Fitting an antibody to a strand-rich face of cyanovirin

A protein surface built largely from strands poses a mixed chemical problem. This site on cyanovirin from Pseudomonadota sets aromatic rings and small nonpolar side chains among acids, bases and backbone groups, and a binder must compensate for the water it displaces from any polar group it covers.

The target sequence: MSRFIPAGSYQKTASHINSNLYGKARRRDQSWIASGFNISSLSGGLVNYDGALQSENDSLPVTGFIPNGSYQQTTENIAVALTAYCQKRDGSWQWASLDITSYKQGDGDIANIDGELKIQK

The starting antibody Fv: VH: QVQLQQWGAGLLKPSETLSLTCAVYGGGLINHLLSWIRQPPGKGLEWIGEIIETGRSNYNPSLKSRVTMSVDTSKNQFSLKVSSVTAADTAVYFCARLNLKNLSEEVWGKGTTVTVSS VL: QSVLTQPPSASGTPGQRVSISCSGSSSNIGRHWVWWYQQLPGTAPKLLIFFNQFRPSGVPDRFSGSKSGTSASLAISGLRSEDEADYYCAAQDSRLKAPVFGTGTKVTVL

The two are predicted to dock like this:
């Protein structure tokens, strides 16, 4: 279980579970470029290296699903997406996504509801 | 560079079964979403279905009763069958592969023209 | 009624900005991420925008996407002749439990 994969009942009926961070990262020439990082297995934080988001060692705790790091000062429009292939009630499956940028532990269960990821309180 | 090559019979009679195959070169099937999409002549795109390496799938509700997809991981291929075809199934059929670990990486095949005679 | 509706055409001269709307509902764009595809004449579609606004590597930054409420928009700034193509939005739909494509917009460069 990754620090950046939220717990929830969805995990029992989902596969291919991923968490990805996306944003516009500033390059050293002051231009901005779309950048992303699969944070599913990230244990530390992120840094912006000339527009490319990269992992860095960081043991500071986080309360949400946005990794720590100085990249936050040079990255705009940060979004974190939870994605999974979710079983529907009829036994078929569908790919689903949920915006977890603002999600924190205690905001309710993340559940698979007939193939869709939803936050339930 | 990942490439998708697709093939199958391009001319069918009504009631026959459409069968198409898509092979992946330069990459694999695991951790990818594998899709078929079609485009009737002069018209827009219609999603047919998706499948992952385990065979778990989802189909367009309007086609579900006639559609089957399959995956052959040993050949790095996935396939589409559409039974009981009619002229309404005349279209260009595309396969596509989406990287579930990096959603910016999606590759499409070049398309296969399928014509169902009157 | 189509689930995701786009204007059938849009046009501009080189250097202009062209915007393409994609109108949906609370069951699709209102709760799900929007994708955009470019289809050059005679070719397969290519992913242009994912998750409302993000560009894959290799897509020029003059392409931008946005979403508000149940509608999305693709903008092409600095229009170039090679942008002449068909453009499709796409999103998951909660009622259909499946992704849907928009009706498509032909962009013509005058």

All structures and binding effects here are computed estimates that no experiment has tested. Numbering is sequential along each chain rather than by an antibody convention. Each step starts from the best design so far, and changes are kept only where stated.

Step 1. Heavy-chain L100, in CDR-H3, rests against target H16 and W95, and its backbone hydrogen-bonds to target N18. What does L100N do?

Prediction: Binding is weaker in the model. Asparagine hydrogen-bonds to W95 but gives up the packing and the bond to N18. Losing that backbone anchor may be part of the cost.

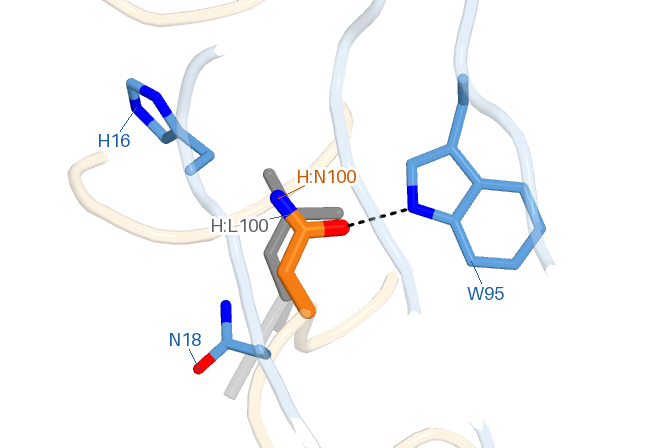
Heavy-chain L100N with target H16, N18 and W95, showing the old side chain in gray, the new one in orange and target residues in blue. These views use one predicted model apiece and draw its polar contacts as dashes; the discussion ignores those that don't recur across predictions.

Step 2. Heavy-chain S57, in CDR-H2, shares a backbone-to-backbone hydrogen bond with target W93. How does S57W fare?

Prediction: The design performs about the same. Tryptophan adds packing against target S92 and preserves the backbone bond, which probably matters more here than the side chain.

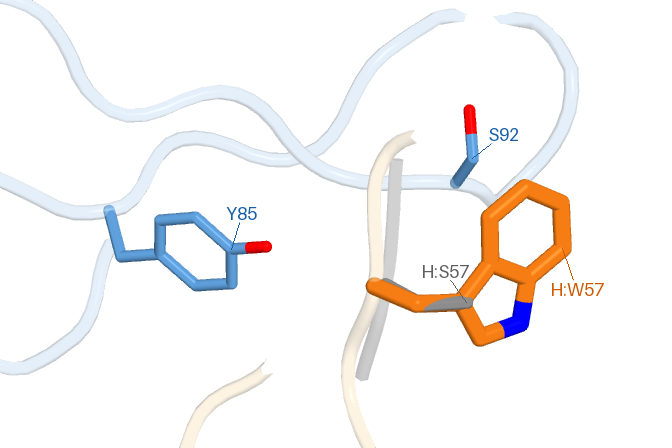
Heavy-chain S57W with target Y85 and S92.

Step 3. Light-chain R55, in CDR-L2, sits near target K24. What follows from R55E?

Prediction: Predicted binding is stronger, and R55E is kept. Glutamate forms a salt bridge with K24 and touches target A34, while neighboring light-chain Q53 and F54 also engage K24. Replacing repulsion between positive charges with attraction is the likely reason.

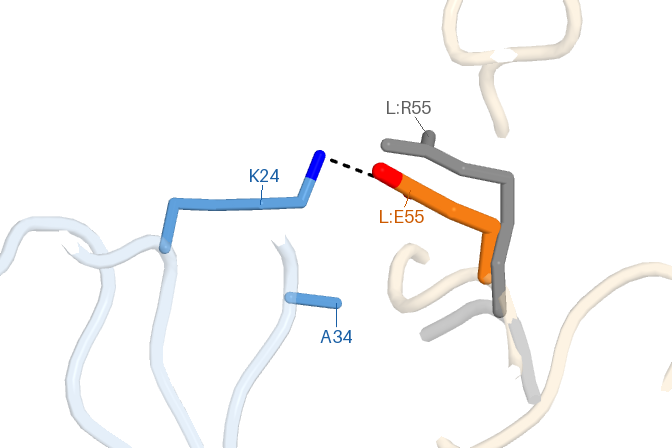
Light-chain R55E with target K24 and A34.

Step 4. Light-chain F51, in CDR-L2, lies against target Y22 and A81. What happens with F51N?

Prediction: The calculation has no clear preference. Asparagine only grazes those residues, suggesting that the ring's packing is dispensable in this design.

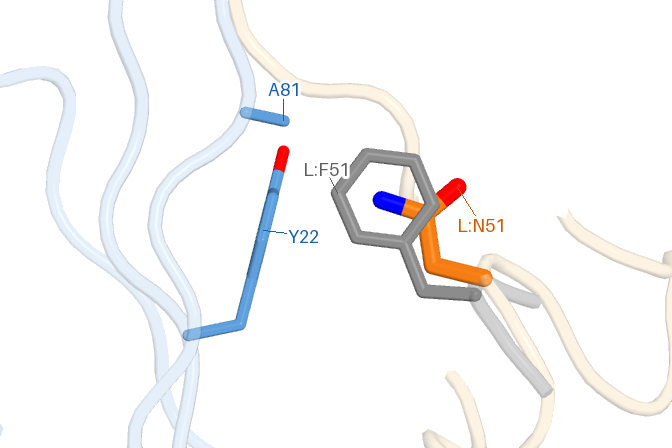
Light-chain F51N with target Y22 and A81.

Step 5. Heavy-chain L98, in CDR-H3, makes glancing contact with target W95. How does L98I compare?

Prediction: Computed binding is essentially unchanged. Isoleucine has no persistent target contact, while light-chain F51 now reaches W95. There is apparently little to lose in this swap of isomers.

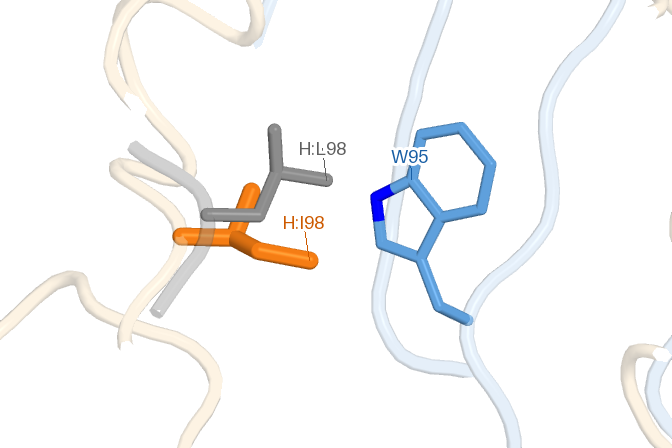
Heavy-chain L98I with target W95.

Step 6. Heavy-chain L100 still contacts target H16 and W95, with its backbone bonded to target N18. What does L100S do?

Prediction: It ties, roughly, with the best design so far. Serine retains contact with W95 and the backbone bond to N18, and heavy-chain L103 gains packing against target Y22 and T83. Set beside the asparagine result, this suggests that loop placement matters more than side-chain size.

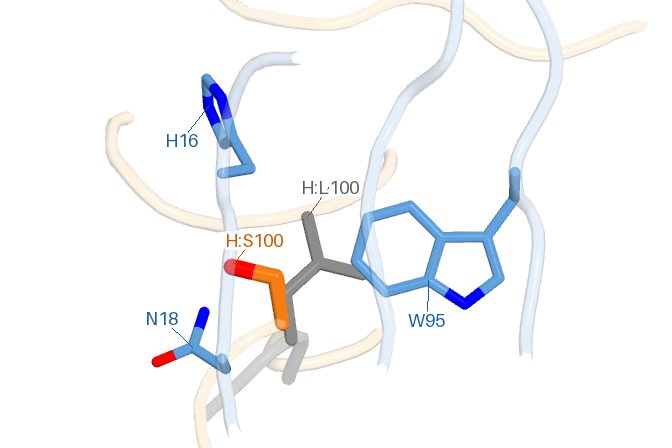
Heavy-chain L100S with target H16, N18 and W95.

Step 7. Heavy-chain N102, in CDR-H3, lightly brushes target N20 and Y22. What is the effect of N102D?

Prediction: The change is favored by the calculation and carried forward. Aspartate hydrogen-bonds to Y22, and heavy-chain L103 settles against the same ring. A carboxylate is a good acceptor for a tyrosine hydroxyl, which may help seat the loop.

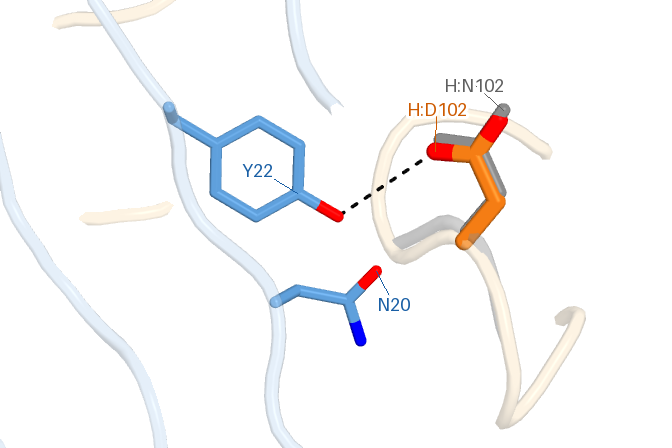
Heavy-chain N102D with target N20 and Y22.

Step 8. Light-chain E55 forms a salt bridge with target K24 and contacts target A34. How does E55L fare?

Prediction: The variant underperforms in silico. Leucine cannot pair with K24 and scarcely reaches A34, and the bond from heavy-chain D102 to target Y22 also disappears. Glutamate's value thus seems to go beyond removing arginine's repulsion.

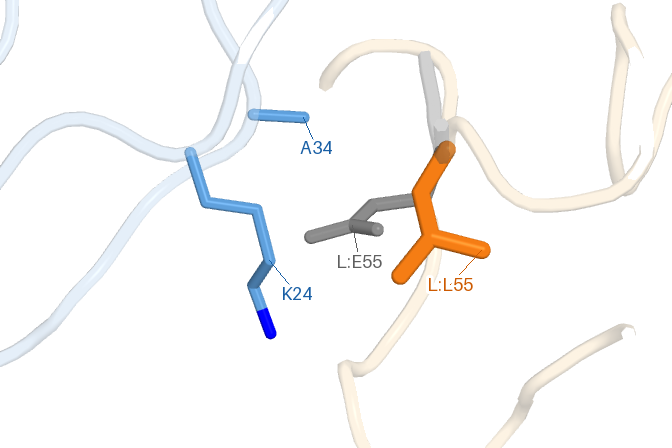
Light-chain E55L with target K24 and A34.

Step 9. Light-chain F51 now lies against target Y22, A79, V80, A81 and D99. What follows from F51D?

Prediction: Predicted binding is far weaker. Aspartate only skims Y22, A79 and A81, and heavy-chain D102 loses its bond to Y22. Since similarly sized asparagine is tolerated in step 4, the likely problem is a negative charge in a largely nonpolar patch beside acidic D99.

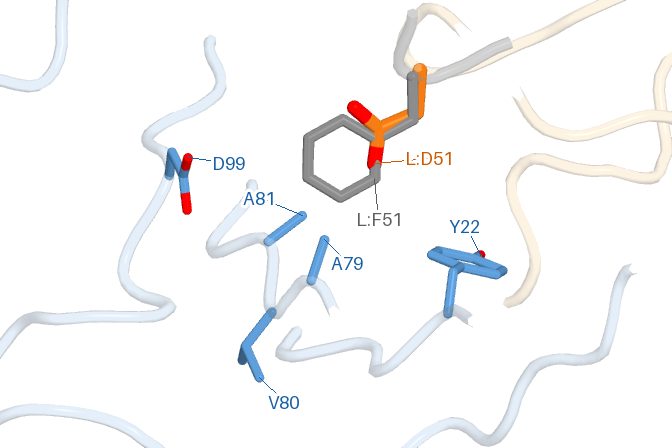
Light-chain F51D with target Y22, A79, V80, A81 and D99.

Step 10. Light-chain Q92, in CDR-L3, is just within reach of target Q94 and W95. What does Q92S do?

Prediction: Modelled binding stays about level. Serine makes no lasting target contact, so this position appears peripheral. The bond from heavy-chain D102 to target Y22 vanishes here too, so its loss alone is unlikely to explain steps 8 and 9.

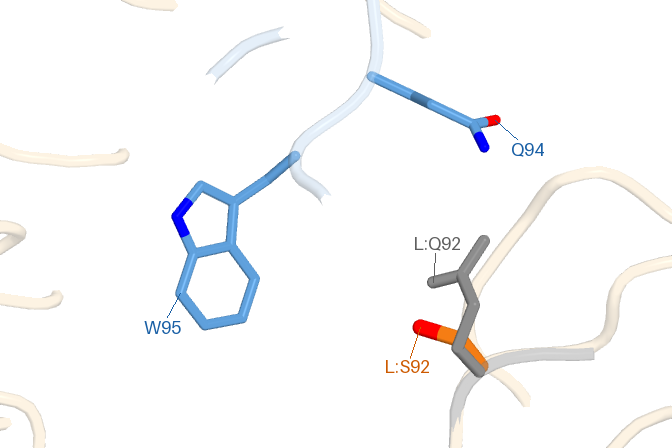
Light-chain Q92S with target Q94 and W95.

Step 11. Light-chain W33, in CDR-L1, covers target A81, T83 and S97. How does W33Y compare?

Prediction: The two designs perform alike in silico. Tyrosine covers target A81, S97 and D99. Although some contacts elsewhere drop away, either aromatic ring seems adequate for this patch.

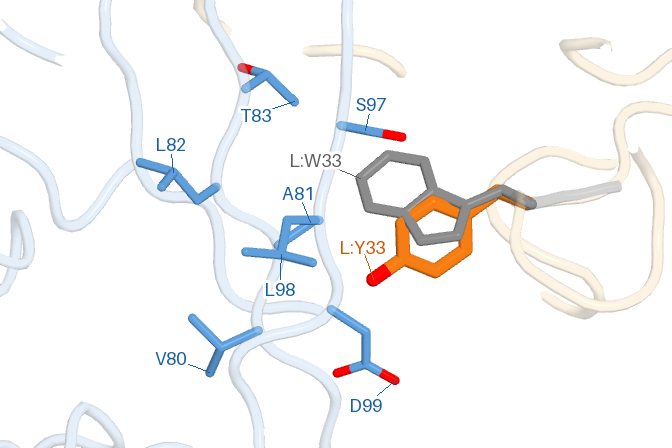
Light-chain W33Y with target A81, T83, S97, D99 and their neighbors.

Step 12. Heavy-chain N58, in CDR-H2, hydrogen-bonds to target K88 and touches W93 and Q94. Heavy-chain L98 now rests on target W95, and light-chain F51 on target Y22, A79, V80, A81 and D99. What happens when heavy-chain N58S and L98F are combined with light-chain F51L?

Prediction: The combination outperforms the best design so far in silico, and all three changes are kept. Serine hydrogen-bonds to K88 and Q94, and its backbone pairs with that of W93. Phenylalanine lies against W95, while leucine retains only the Y22 contact. The small serine may let CDR-H2 fit more closely along the target strand, but no single change can be credited.

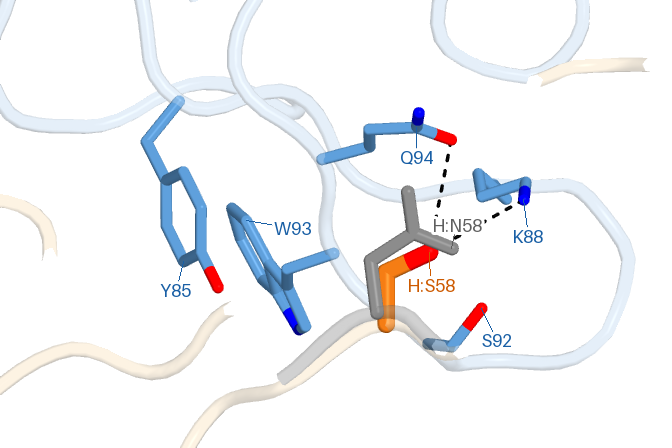
Heavy-chain N58S with target Y85, K88, S92, W93 and Q94.

Step 13. Heavy-chain N31, in CDR-H1, grazes target H16, and light-chain P99, in CDR-L3, grazes target Q94. Heavy-chain R56, in CDR-H2, touches target W93 and makes a backbone hydrogen bond to Y85. How do heavy-chain N31G and R56Y fare with light-chain P99R?

Prediction: The set is disfavored by the calculation. Tyrosine keeps the old contacts and adds packing against Y85, glycine still grazes H16, and the new arginine finds no stable partner on the target. Heavy-chain S58 loses its bond to Q94. Adding glycine and removing proline might loosen the loops, though the cause is not isolated.

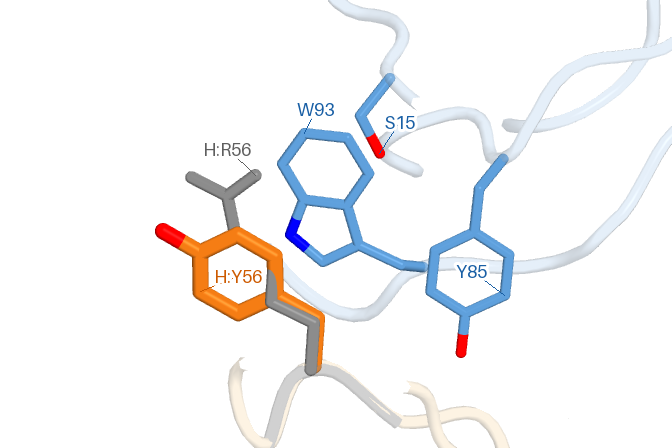
Heavy-chain R56Y with target S15, Y85 and W93.

Step 14. Heavy-chain S104, in CDR-H3, brushes target Y22. Light-chain W33 now covers target A81 and D99, while light-chain D93, in CDR-L3, has no regular target contact. What comes of heavy-chain S104M with light-chain W33Y and D93E?

Prediction: Expected binding hardly moves. Methionine rests against Y22, tyrosine covers target A81, S97 and D99, and glutamate stays unengaged. Heavy-chain S58 again loses its bond to target Q94, so gains and losses may cancel.

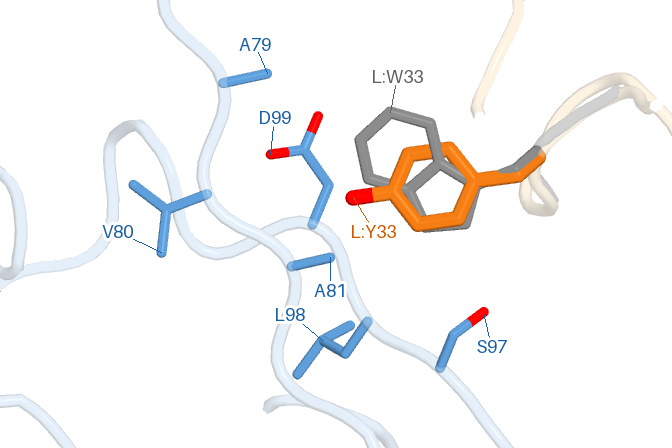
Light-chain W33Y with target A81, S97, D99 and their neighbors.

Step 15. Heavy-chain S58 bonds to target K88, Q94 and the W93 backbone, heavy-chain F98 lies against target W95, and light-chain D93 has no consistent target partner. What do heavy-chain S58N and F98L do alongside light-chain D93E?

Prediction: Predicted binding is weaker. Asparagine still touches W93 and Q94 but hydrogen-bonds only to K88. Leucine still meets W95, glutamate remains unengaged, and light-chain K97 loses a salt bridge with target D114. Because D93E is also part of the neutral set in step 14, the heavy-chain reversals are the likelier cause, separately or together.

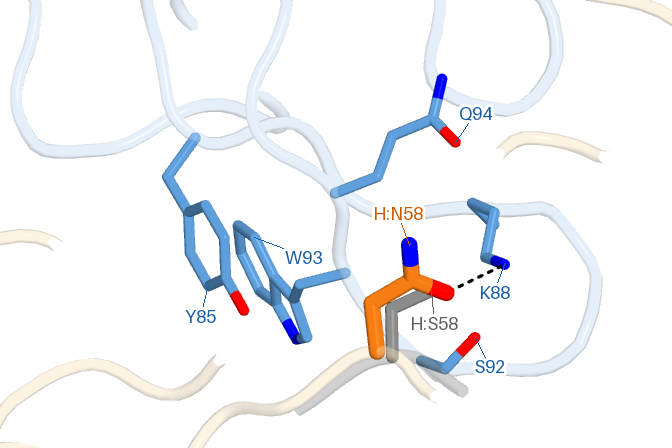
Heavy-chain S58N with target Y85, K88, S92, W93 and Q94.

Step 16. Light-chain Q53, in CDR-L2, touches and hydrogen-bonds to target N77, and its backbone bonds to target K24. What is the effect of Q53L?

Prediction: Neither design is clearly preferred. Leucine stays against N77 but loses the hydrogen bonds. The contacts do not explain why this costs so little.

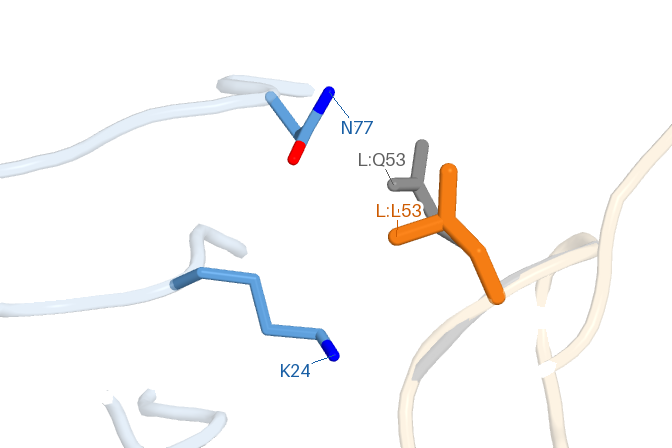
Light-chain Q53L with target K24 and N77.

The best design overall comes from step 12 and carries heavy-chain N58S, L98F and N102D with light-chain F51L and R55E. Its predicted binding is far stronger than that of the starting design, and its interface is modelled with confidence.

Its sequence: VH: QVQLQQWGAGLLKPSETLSLTCAVYGGGLINHLLSWIRQPPGKGLEWIGEIIETGRSSYNPSLKSRVTMSVDTSKNQFSLKVSSVTAADTAVYFCARFNLKDLSEEVWGKGTTVTVSS VL: QSVLTQPPSASGTPGQRVSISCSGSSSNIGRHWVWWYQQLPGTAPKLLIFLNQFEPSGVPDRFSGSKSGTSASLAISGLRSEDEADYYCAAQDSRLKAPVFGTGTKVTVL

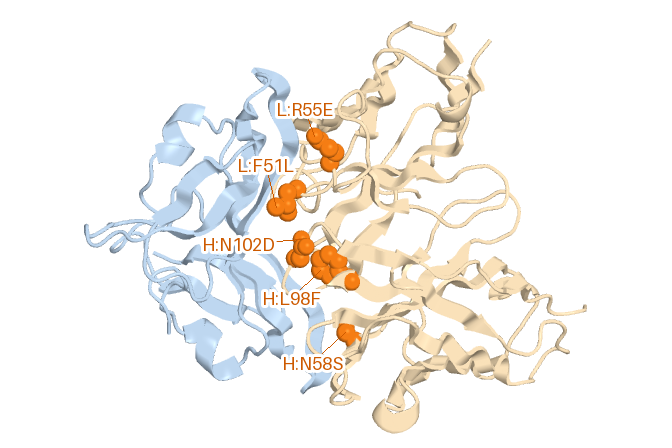
The whole final complex, with the target in pale blue, the binder in pale orange and the side chains that differ from the start as orange spheres.

What does this target want from a binder? In the models, its aromatic rings carry much of the interface. Target W95 meets heavy-chain L33, F98 and L100 and light-chain W35, target Y85 meets heavy-chain L33 and I52, and target Y22 meets heavy-chain L103 and light-chain F50, L51 and F54.

Around this core, the predictions favor glutamate at light-chain 55, facing target K24, and aspartate at heavy-chain 102, beside target Y22. They also favor a small hydrogen-bonding serine at heavy-chain 58, an aromatic ring at heavy-chain 98 and leucine at light-chain 51, though only as a group. Light-chain 33 accepts tryptophan or tyrosine, and heavy-chain 57 and 100 tolerate the tested side chains that preserve their backbone bonds. The predictions disfavor arginine or leucine at light-chain 55, asparagine at heavy-chain 100 and, most strongly, the negative charge of aspartate at light-chain 51.